A lysine on a strand of ribosomal protein bL21, from Mycoplasma mycoides subsp. mycoides SC, meets four side chains of the starting nanobody at once. Around it lies a surface of strands and loops that mixes hydrophobic and charged residues. Every structure and binding outcome here is computed, not measured.

Target: MFAIIRTGGKQIKVEQGQEIFIEKIKGEVNDKIAFDEILMIDGKIGTPTIKGAKVLGTIIKQGKAKKIRVIRYHPKKNVNKIYGHRQPYTKVKIDEISAK

Starting nanobody: EVQLLESGGGEVQPGGSLRLSCAASGFTLGDYYMSWYRQAPGKQREWVSTIMISGGADYAESVKGRFTISRDNAKNTLYLQMSSLRAEDTAVYYCAKLDPHSEDRGSEGNLYWGQGTLVTVKP

Here is the predicted structure of the unmutated complex.
Amino acid sequence: MFAIIRTGGKQIKVEQGQEIFIEKIKGEVNDKIAFDEILMIDGKIGTPTIKGAKVLGTIIKQGKAKKIRVIRYHPKKNVNKIYGHRQPYTKVKIDEISAK
Amino acid sequence: EVQLLESGGGEVQPGGSLRLSCAASGFTLGDYYMSWYRQAPGKQREWVSTIMISGGADYAESVKGRFTISRDNAKNTLYLQMSSLRAEDTAVYYCAKLDPHSEDRGSEGNLYWGQGTLVTVKP
């Protein structure tokens, strides 16, 4: 059984037992979270979502993505400033997909 | 309105057993992921167990094999059977309804909590 969920403005395909990365949400490691914006389950398409469907997940990590380089040039000082930026994320294990 | 009413707490000796109950009103309990959490004095809230909509159960490692979550959908009631209790199990136990996260409510789901029931395991 697989579903497409919408979270953090993104659509993500999920299966039971899968670990996914989503936009950071509030919570601590081992907290349970649920999603109810379920766009599809096993080929059934929602309009826009499937009513009554829910997905349970467990927060397994709160982190930041790999550092990316942001280059800013300052012409008068002839200095390049390189900034690190890391996008916050939440890693979630999918515990159950319910079509109810 | 959503209401959760925990009961069944009390004092027990190490190795003893208790059964906690959570009467739910304002929603159909079997339609939601339901959980038990606990909070010992001076510590953060700790997840204990969740019953899935399918009826399956998940447990924190610290309680696995000793605690059993269950529900009775006809009575709209959640249960936690606790056995082999230890001093570290002393806490206020909370029944929780997991409110699903959605774009309209921001990036986070919410837990609706009951008032809690105190379990004390005497040394």
């Amino acid at each position: 059984m697989f579903a497409i969920i919408r979270t953090g403005g993104k659509q993500i395909k999920v299966e039971q037992g899968q670990e996914i990365f989503i936009e950071k949400i509030k919570g601590e490691v081992n907290d349970k979270i649920a999603f109810d914006e379920i766009l599809m389950i096993d080929g059934k398409i929602g309009t826009p979502t499937i009513k009554g469907a829910k997905v349970l997940g467990t927060i397994i990590k709160q982190g930041k993505a790999k550092k990316i380089r942001v280059i800013r040039y300052h012409p008068k000082k002839n200095v390049n400033k390189i900034y690190g930026h890391r996008q916050p994320y939440t890693k979630v294990k999918i515990d159950e997909i319910s079509a109810k | 309105e959503v209401q959760l009413l925990e009961s069944g707490g009390g004092e027990v000796q190490p190795g003893g057993s208790l059964r906690l109950s959570c009467a739910a009103s304002g929603f159909t309990l079997g339609d939601y992921y339901m959980s038990w959490y606990r909070q010992a004095p001076g510590k953060q809230r700790e997840w204990v167990s969740t019953i899935m909509i399918s009826g399956g159960a998940d447990y924190a490692e610290s309680v696995k094999g000793r605690f059993t979550i269950s529900r009775d959908n006809a009575k709209n009631t959640l249960y936690l059977q606790m056995s082999s209790l230890r001093a570290e199990d002393t806490a206020v136990y909370y029944c929780a309804k997991l409110d699903p996260h959605s774009e309209d409510r921001g990036s986070e789901g919410n837990l609706y909590w009951g008032q809690g029931t105190l379990v004390t395991v005497k040394p």

That lysine is the target's Lys32. Numbering runs sequentially along each chain, not by an antibody scheme. Each candidate edits the running best, initially the starting nanobody, and edits carry forward only when it comes out ahead.

What do Leu98Tyr and Glu103His do in the binder's CDR3 loop? The leucine rests on target Lys32, Ile33 and Ala34, while the glutamate hydrogen-bonds to the target's Gly9 backbone and lies against Glu37.

Prediction: The modelled interaction gets far weaker, with no reliable placement of the nanobody. Tyrosine may crowd the strand, though either edit could be responsible.

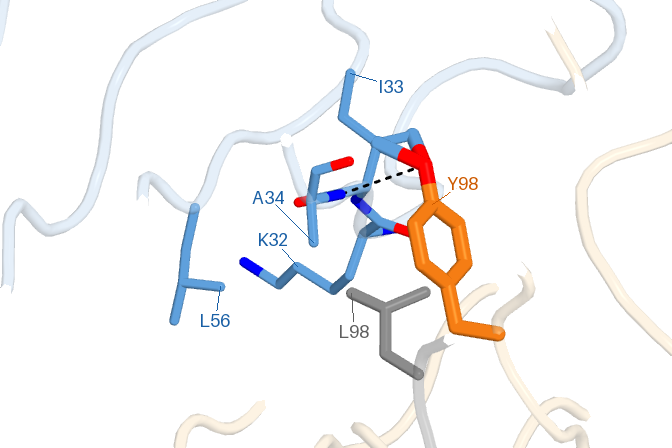
Leu98Tyr, old side chain gray and new orange, with target Lys32, Ile33, Ala34 and Leu56 in blue. The close-ups each come from a single predicted structure, whose polar contacts are dashed; some don't hold up in repeat predictions, and the text doesn't count them.

How about Tyr32Gln and Tyr33Ile in CDR1? Both tyrosines touch target Lys54. Tyr33 also contacts Ala34, Val55 and Leu56, and hydrogen-bonds to Glu96 and the Lys54 backbone.

Prediction: This candidate comes out far behind, without a convincing pose. Isoleucine cannot make those side-chain hydrogen bonds, a plausible cause that the pair leaves unproven.

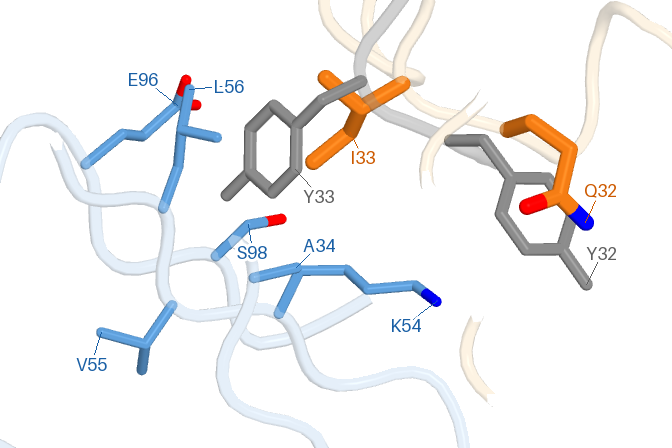
Tyr32Gln and Tyr33Ile near target Lys54, Leu56 and Glu96.

What if that same Tyr33, spanning target Lys54 and Glu96, changes alone through Tyr33Trp?

Prediction: The ranking hardly moves. Tryptophan keeps the Leu56 contact and Glu96 hydrogen bond but gives up Ala34, Lys54 and Val55. An aromatic hydrogen-bond donor may be what matters.

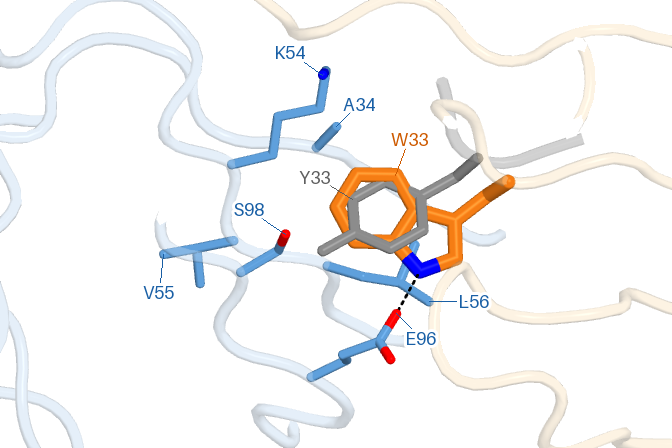
Tyr33Trp near target Lys54, Leu56 and Glu96.

How does Leu98Trp fare, replacing the leucine over target Lys32, Ile33 and Ala34?

Prediction: It falls far behind, and no dependable pose emerges. This lone edit suggests there is little room for a large ring, consistent with the earlier tyrosine.

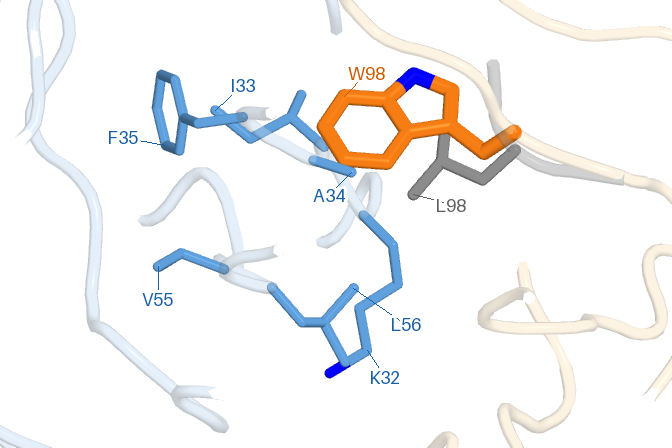
Leu98Trp overlaid on the earlier pose, near target Lys32, Ile33 and Ala34.

What follows from Met52Lys and Ser54Lys in CDR2? The methionine covers target Leu56, Asp95 and Glu96, and the serine hydrogen-bonds to Glu96.

Prediction: The modelled interaction is much weaker and its geometry uncertain. Despite the nearby acids, burying a charge against Leu56 may be costly, as may losing the serine hydroxyl.

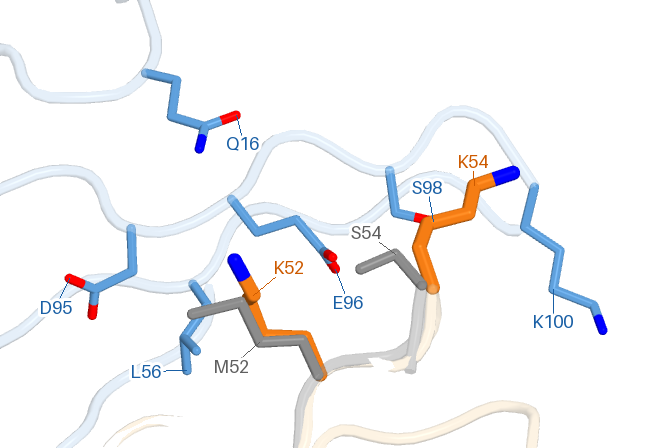
Met52Lys and Ser54Lys overlaid on the earlier pose, near target Leu56, Asp95 and Glu96.

And Ser54His with Ser107Phe? Ser54 bonds to target Glu96 through both backbone and side chain, while Ser107 only grazes Ile25.

Prediction: The candidate finishes about level. Histidine keeps the backbone bond and adds a hydrogen bond to target Ser98, and phenylalanine reaches target Lys26 and Asp31. Binder Tyr33 loses its bond to Lys54, perhaps offsetting these gains.

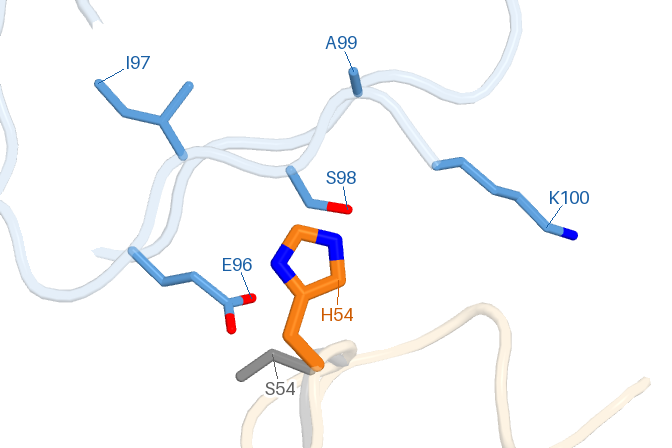
Ser54His near target Glu96 and Ser98.

What does Asp58Gly do? This aspartate forms a salt bridge with target Lys32 but also sits near the like-charged Asp95.

Prediction: The modelled interaction gets far weaker, leaving no trustworthy pose. The bridge probably outweighs the repulsion, although glycine could also loosen the backbone.

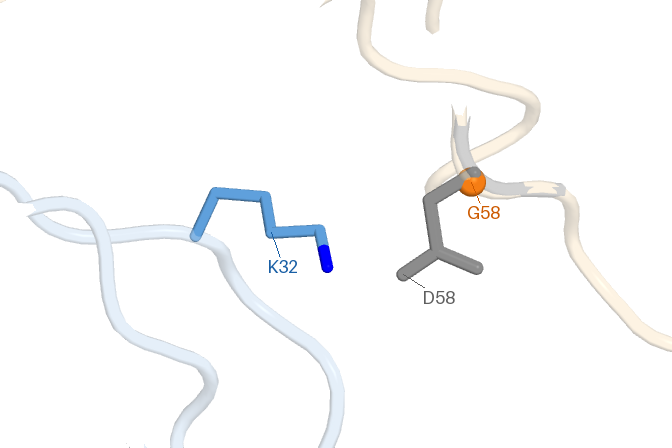
Asp58Gly overlaid on the earlier pose, near target Lys32.

Where does Ser102Asn land, given that the serine leans on target Glu37?

Prediction: It is roughly a tie. Asparagine finds no steady partner and binder Tyr33 loses its bond to target Lys54, so both contacts look dispensable.

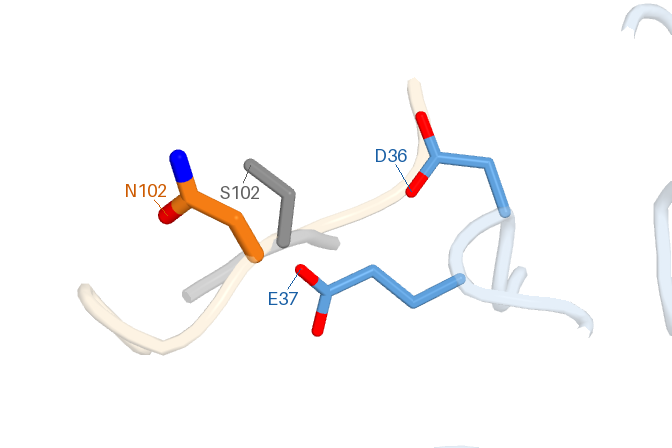
Ser102Asn near target Asp36 and Glu37.

What about Thr50Ser with Ser107Pro? The threonine presses against target Lys32, and the serine brushes Ile25.

Prediction: The pair comes out far behind, with no settled pose. Proline might distort CDR3, or the threonine's methyl group might be missed.

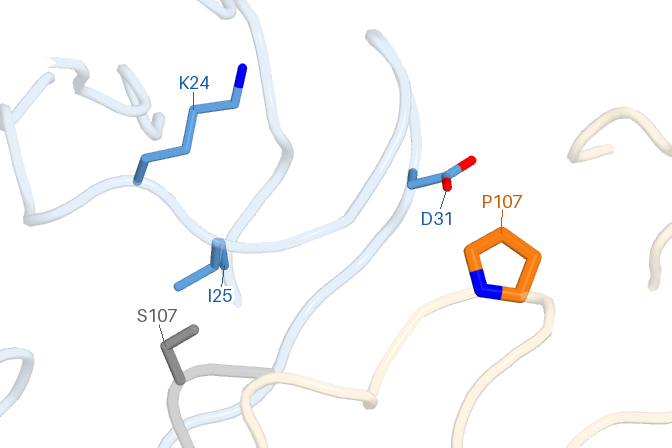
Ser107Pro overlaid on the earlier pose, near target Lys24, Ile25 and Asp31.

How do Asp58Asn and Arg105Gly compare? The original residues form salt bridges with target Lys32 and Asp36, respectively.

Prediction: The modelled interaction weakens sharply, and its pose is unreliable. Losing the charge at position 58 would fit the glycine result, but the arginine's removal clouds that reading.

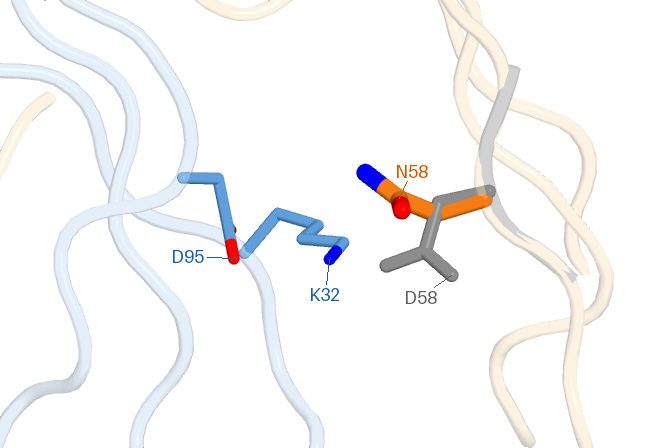
Asp58Asn overlaid on the earlier pose, near target Lys32 and Asp95.

What comes of Met52Phe with Glu108Gly? The methionine lies across target Leu56, Asp95 and Glu96, while the glutamate touches Ile25 and Lys26 and bonds to the latter's backbone.

Prediction: The modelled interaction gets stronger, and both edits enter the running best. Phenylalanine meets the same three residues, glycine only skims Lys26, and binder Thr50 eases off Lys32. A rigid ring may cover Leu56 better, or glycine may relax CDR3.

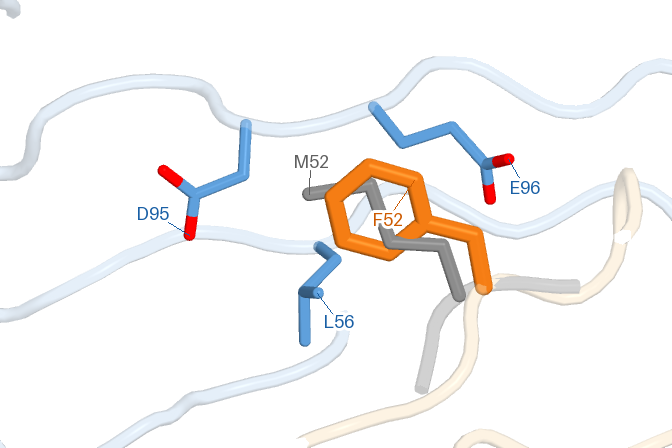
Met52Phe near target Leu56, Asp95 and Glu96.

What do His101Tyr and Ser102Lys change? In the running best, the histidine touches target Ile25, Ile33 and Phe35 and pairs backbone to backbone with Ala34. The serine now has no steady contact.

Prediction: This candidate comes out ahead, so both edits stay. Tyrosine retains Ile25, Ile33 and the backbone bond, while lysine forms a salt bridge with target Asp36. That charge pairing is a plausible gain, though the ring could contribute too.

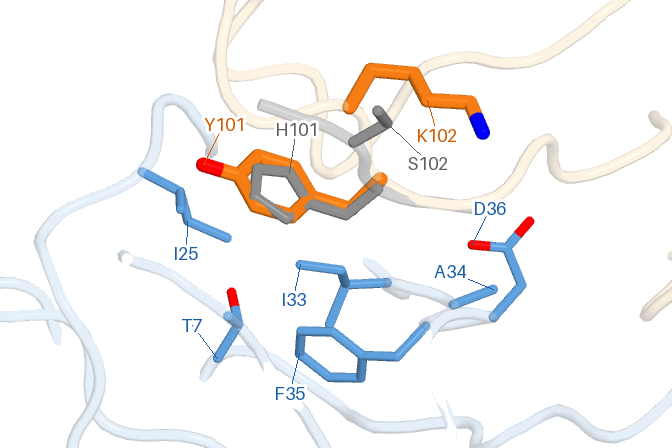
His101Tyr and Ser102Lys near target Ile25, Ile33, Ala34 and Asp36.

How does Pro100Ser do, where the proline sits against target Asp36 and Lys54?

Prediction: It comes out behind. Serine keeps only Asp36, and binder Tyr33 loses its bond to Lys54, although binder Glu103 gains contact with Thr7. Proline probably supplies both packing and a useful loop shape.

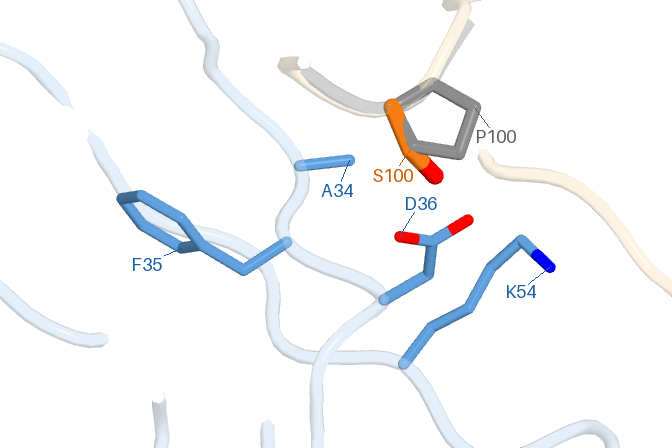
Pro100Ser near target Asp36 and Lys54.

What happens with Thr50Asp and Gly106Asp? The threonine now makes only glancing contact with target Lys32 and Leu56, and the glycine has no regular partner.

Prediction: The modelled interaction becomes far weaker, with no credible pose. Those sparse contacts do not explain it, though burying a charge or restricting the loop might.

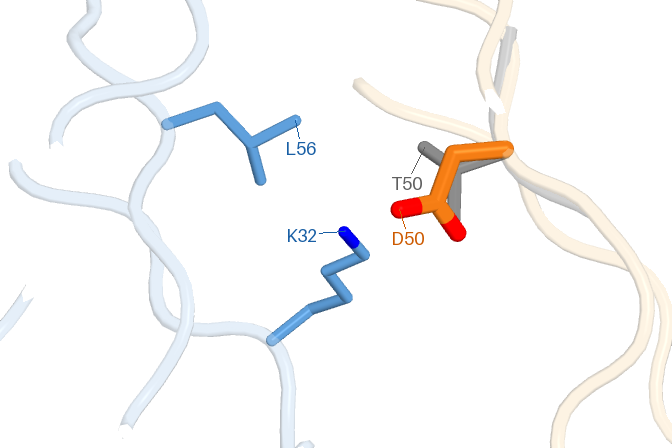
Thr50Asp overlaid on the earlier pose, near target Lys32 and Leu56.

And Gly109Pro, at a CDR3 position with no steady target contact?

Prediction: It comes out ahead and becomes the running best. Proline settles against target Asp31 and Lys32, while the binder's own Asp31 loses its salt bridge to target Lys100. Added packing and a stiffer loop likely outweigh that loss.

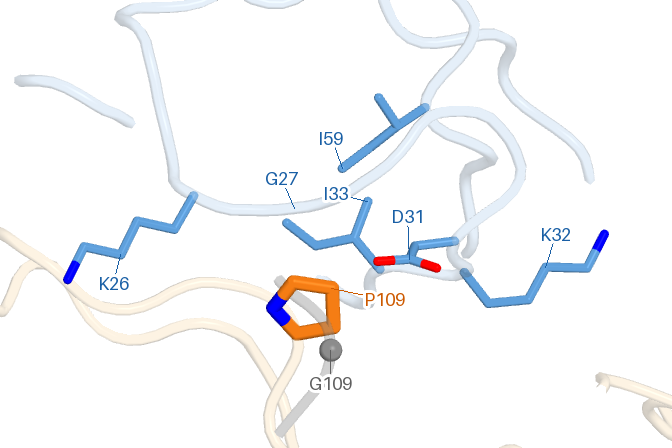
Gly109Pro near target Asp31 and Lys32.

What do Asp31Tyr and Pro100Tyr bring? The binder's aspartate hydrogen-bonds through its backbone to target Lys54, and the proline now touches Phe35, Asp36 and Lys54.

Prediction: The modelled interaction gets weaker. Tyr31 trades the hydrogen bond for packing, and Tyr100 adds target Ala34, but binder Tyr32 and Tyr33 lose packing against Lys54 and Glu96, respectively. The new rings may push CDR1 out of position.

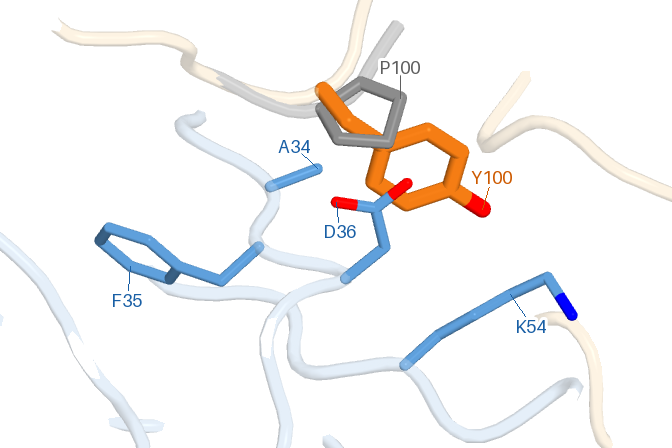
Pro100Tyr near target Ala34, Phe35, Asp36 and Lys54.

The best design of the series carries Met52Phe, His101Tyr, Ser102Lys, Glu108Gly and Gly109Pro. It comes out far ahead of the start in the prediction, with moderate confidence in its modelled interface.

Final nanobody: EVQLLESGGGEVQPGGSLRLSCAASGFTLGDYYMSWYRQAPGKQREWVSTIFISGGADYAESVKGRFTISRDNAKNTLYLQMSSLRAEDTAVYYCAKLDPYKEDRGSGPNLYWGQGTLVTVKP

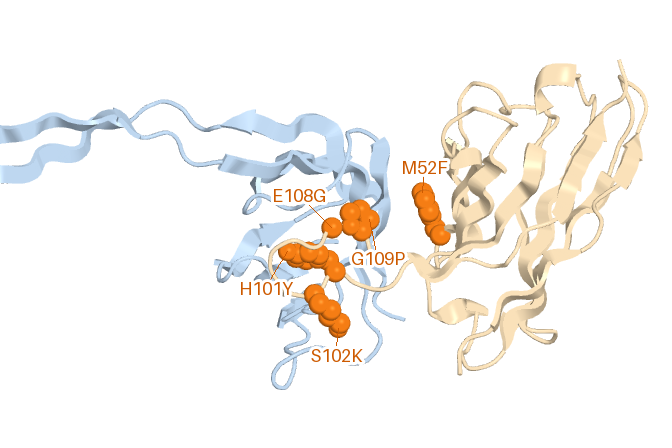
The final complex, target pale blue and binder pale orange, with side chains that differ from the start as orange spheres.

The predictions favor a binder that surrounds target Lys32 with an acid at position 58, a leucine at 98 and a proline at 109. Over target Leu56 and Glu96, they favor an aromatic hydrogen-bond donor at binder position 33 and a hydrophobic side chain at 52. In CDR3, Pro100 beats the alternatives tried, while Tyr101 and Lys102, favored as a pair, meet the target's Ala34 backbone and Asp36 charge.

The clearest things to avoid in the binder are a bulky ring at 98, stripping away the acid at 58 and replacing Pro100. Charges at 50 or 52, isoleucine at 33 and proline at 107 also look risky, though each appears only alongside another edit. Extra contacts alone do not guarantee stronger predicted binding.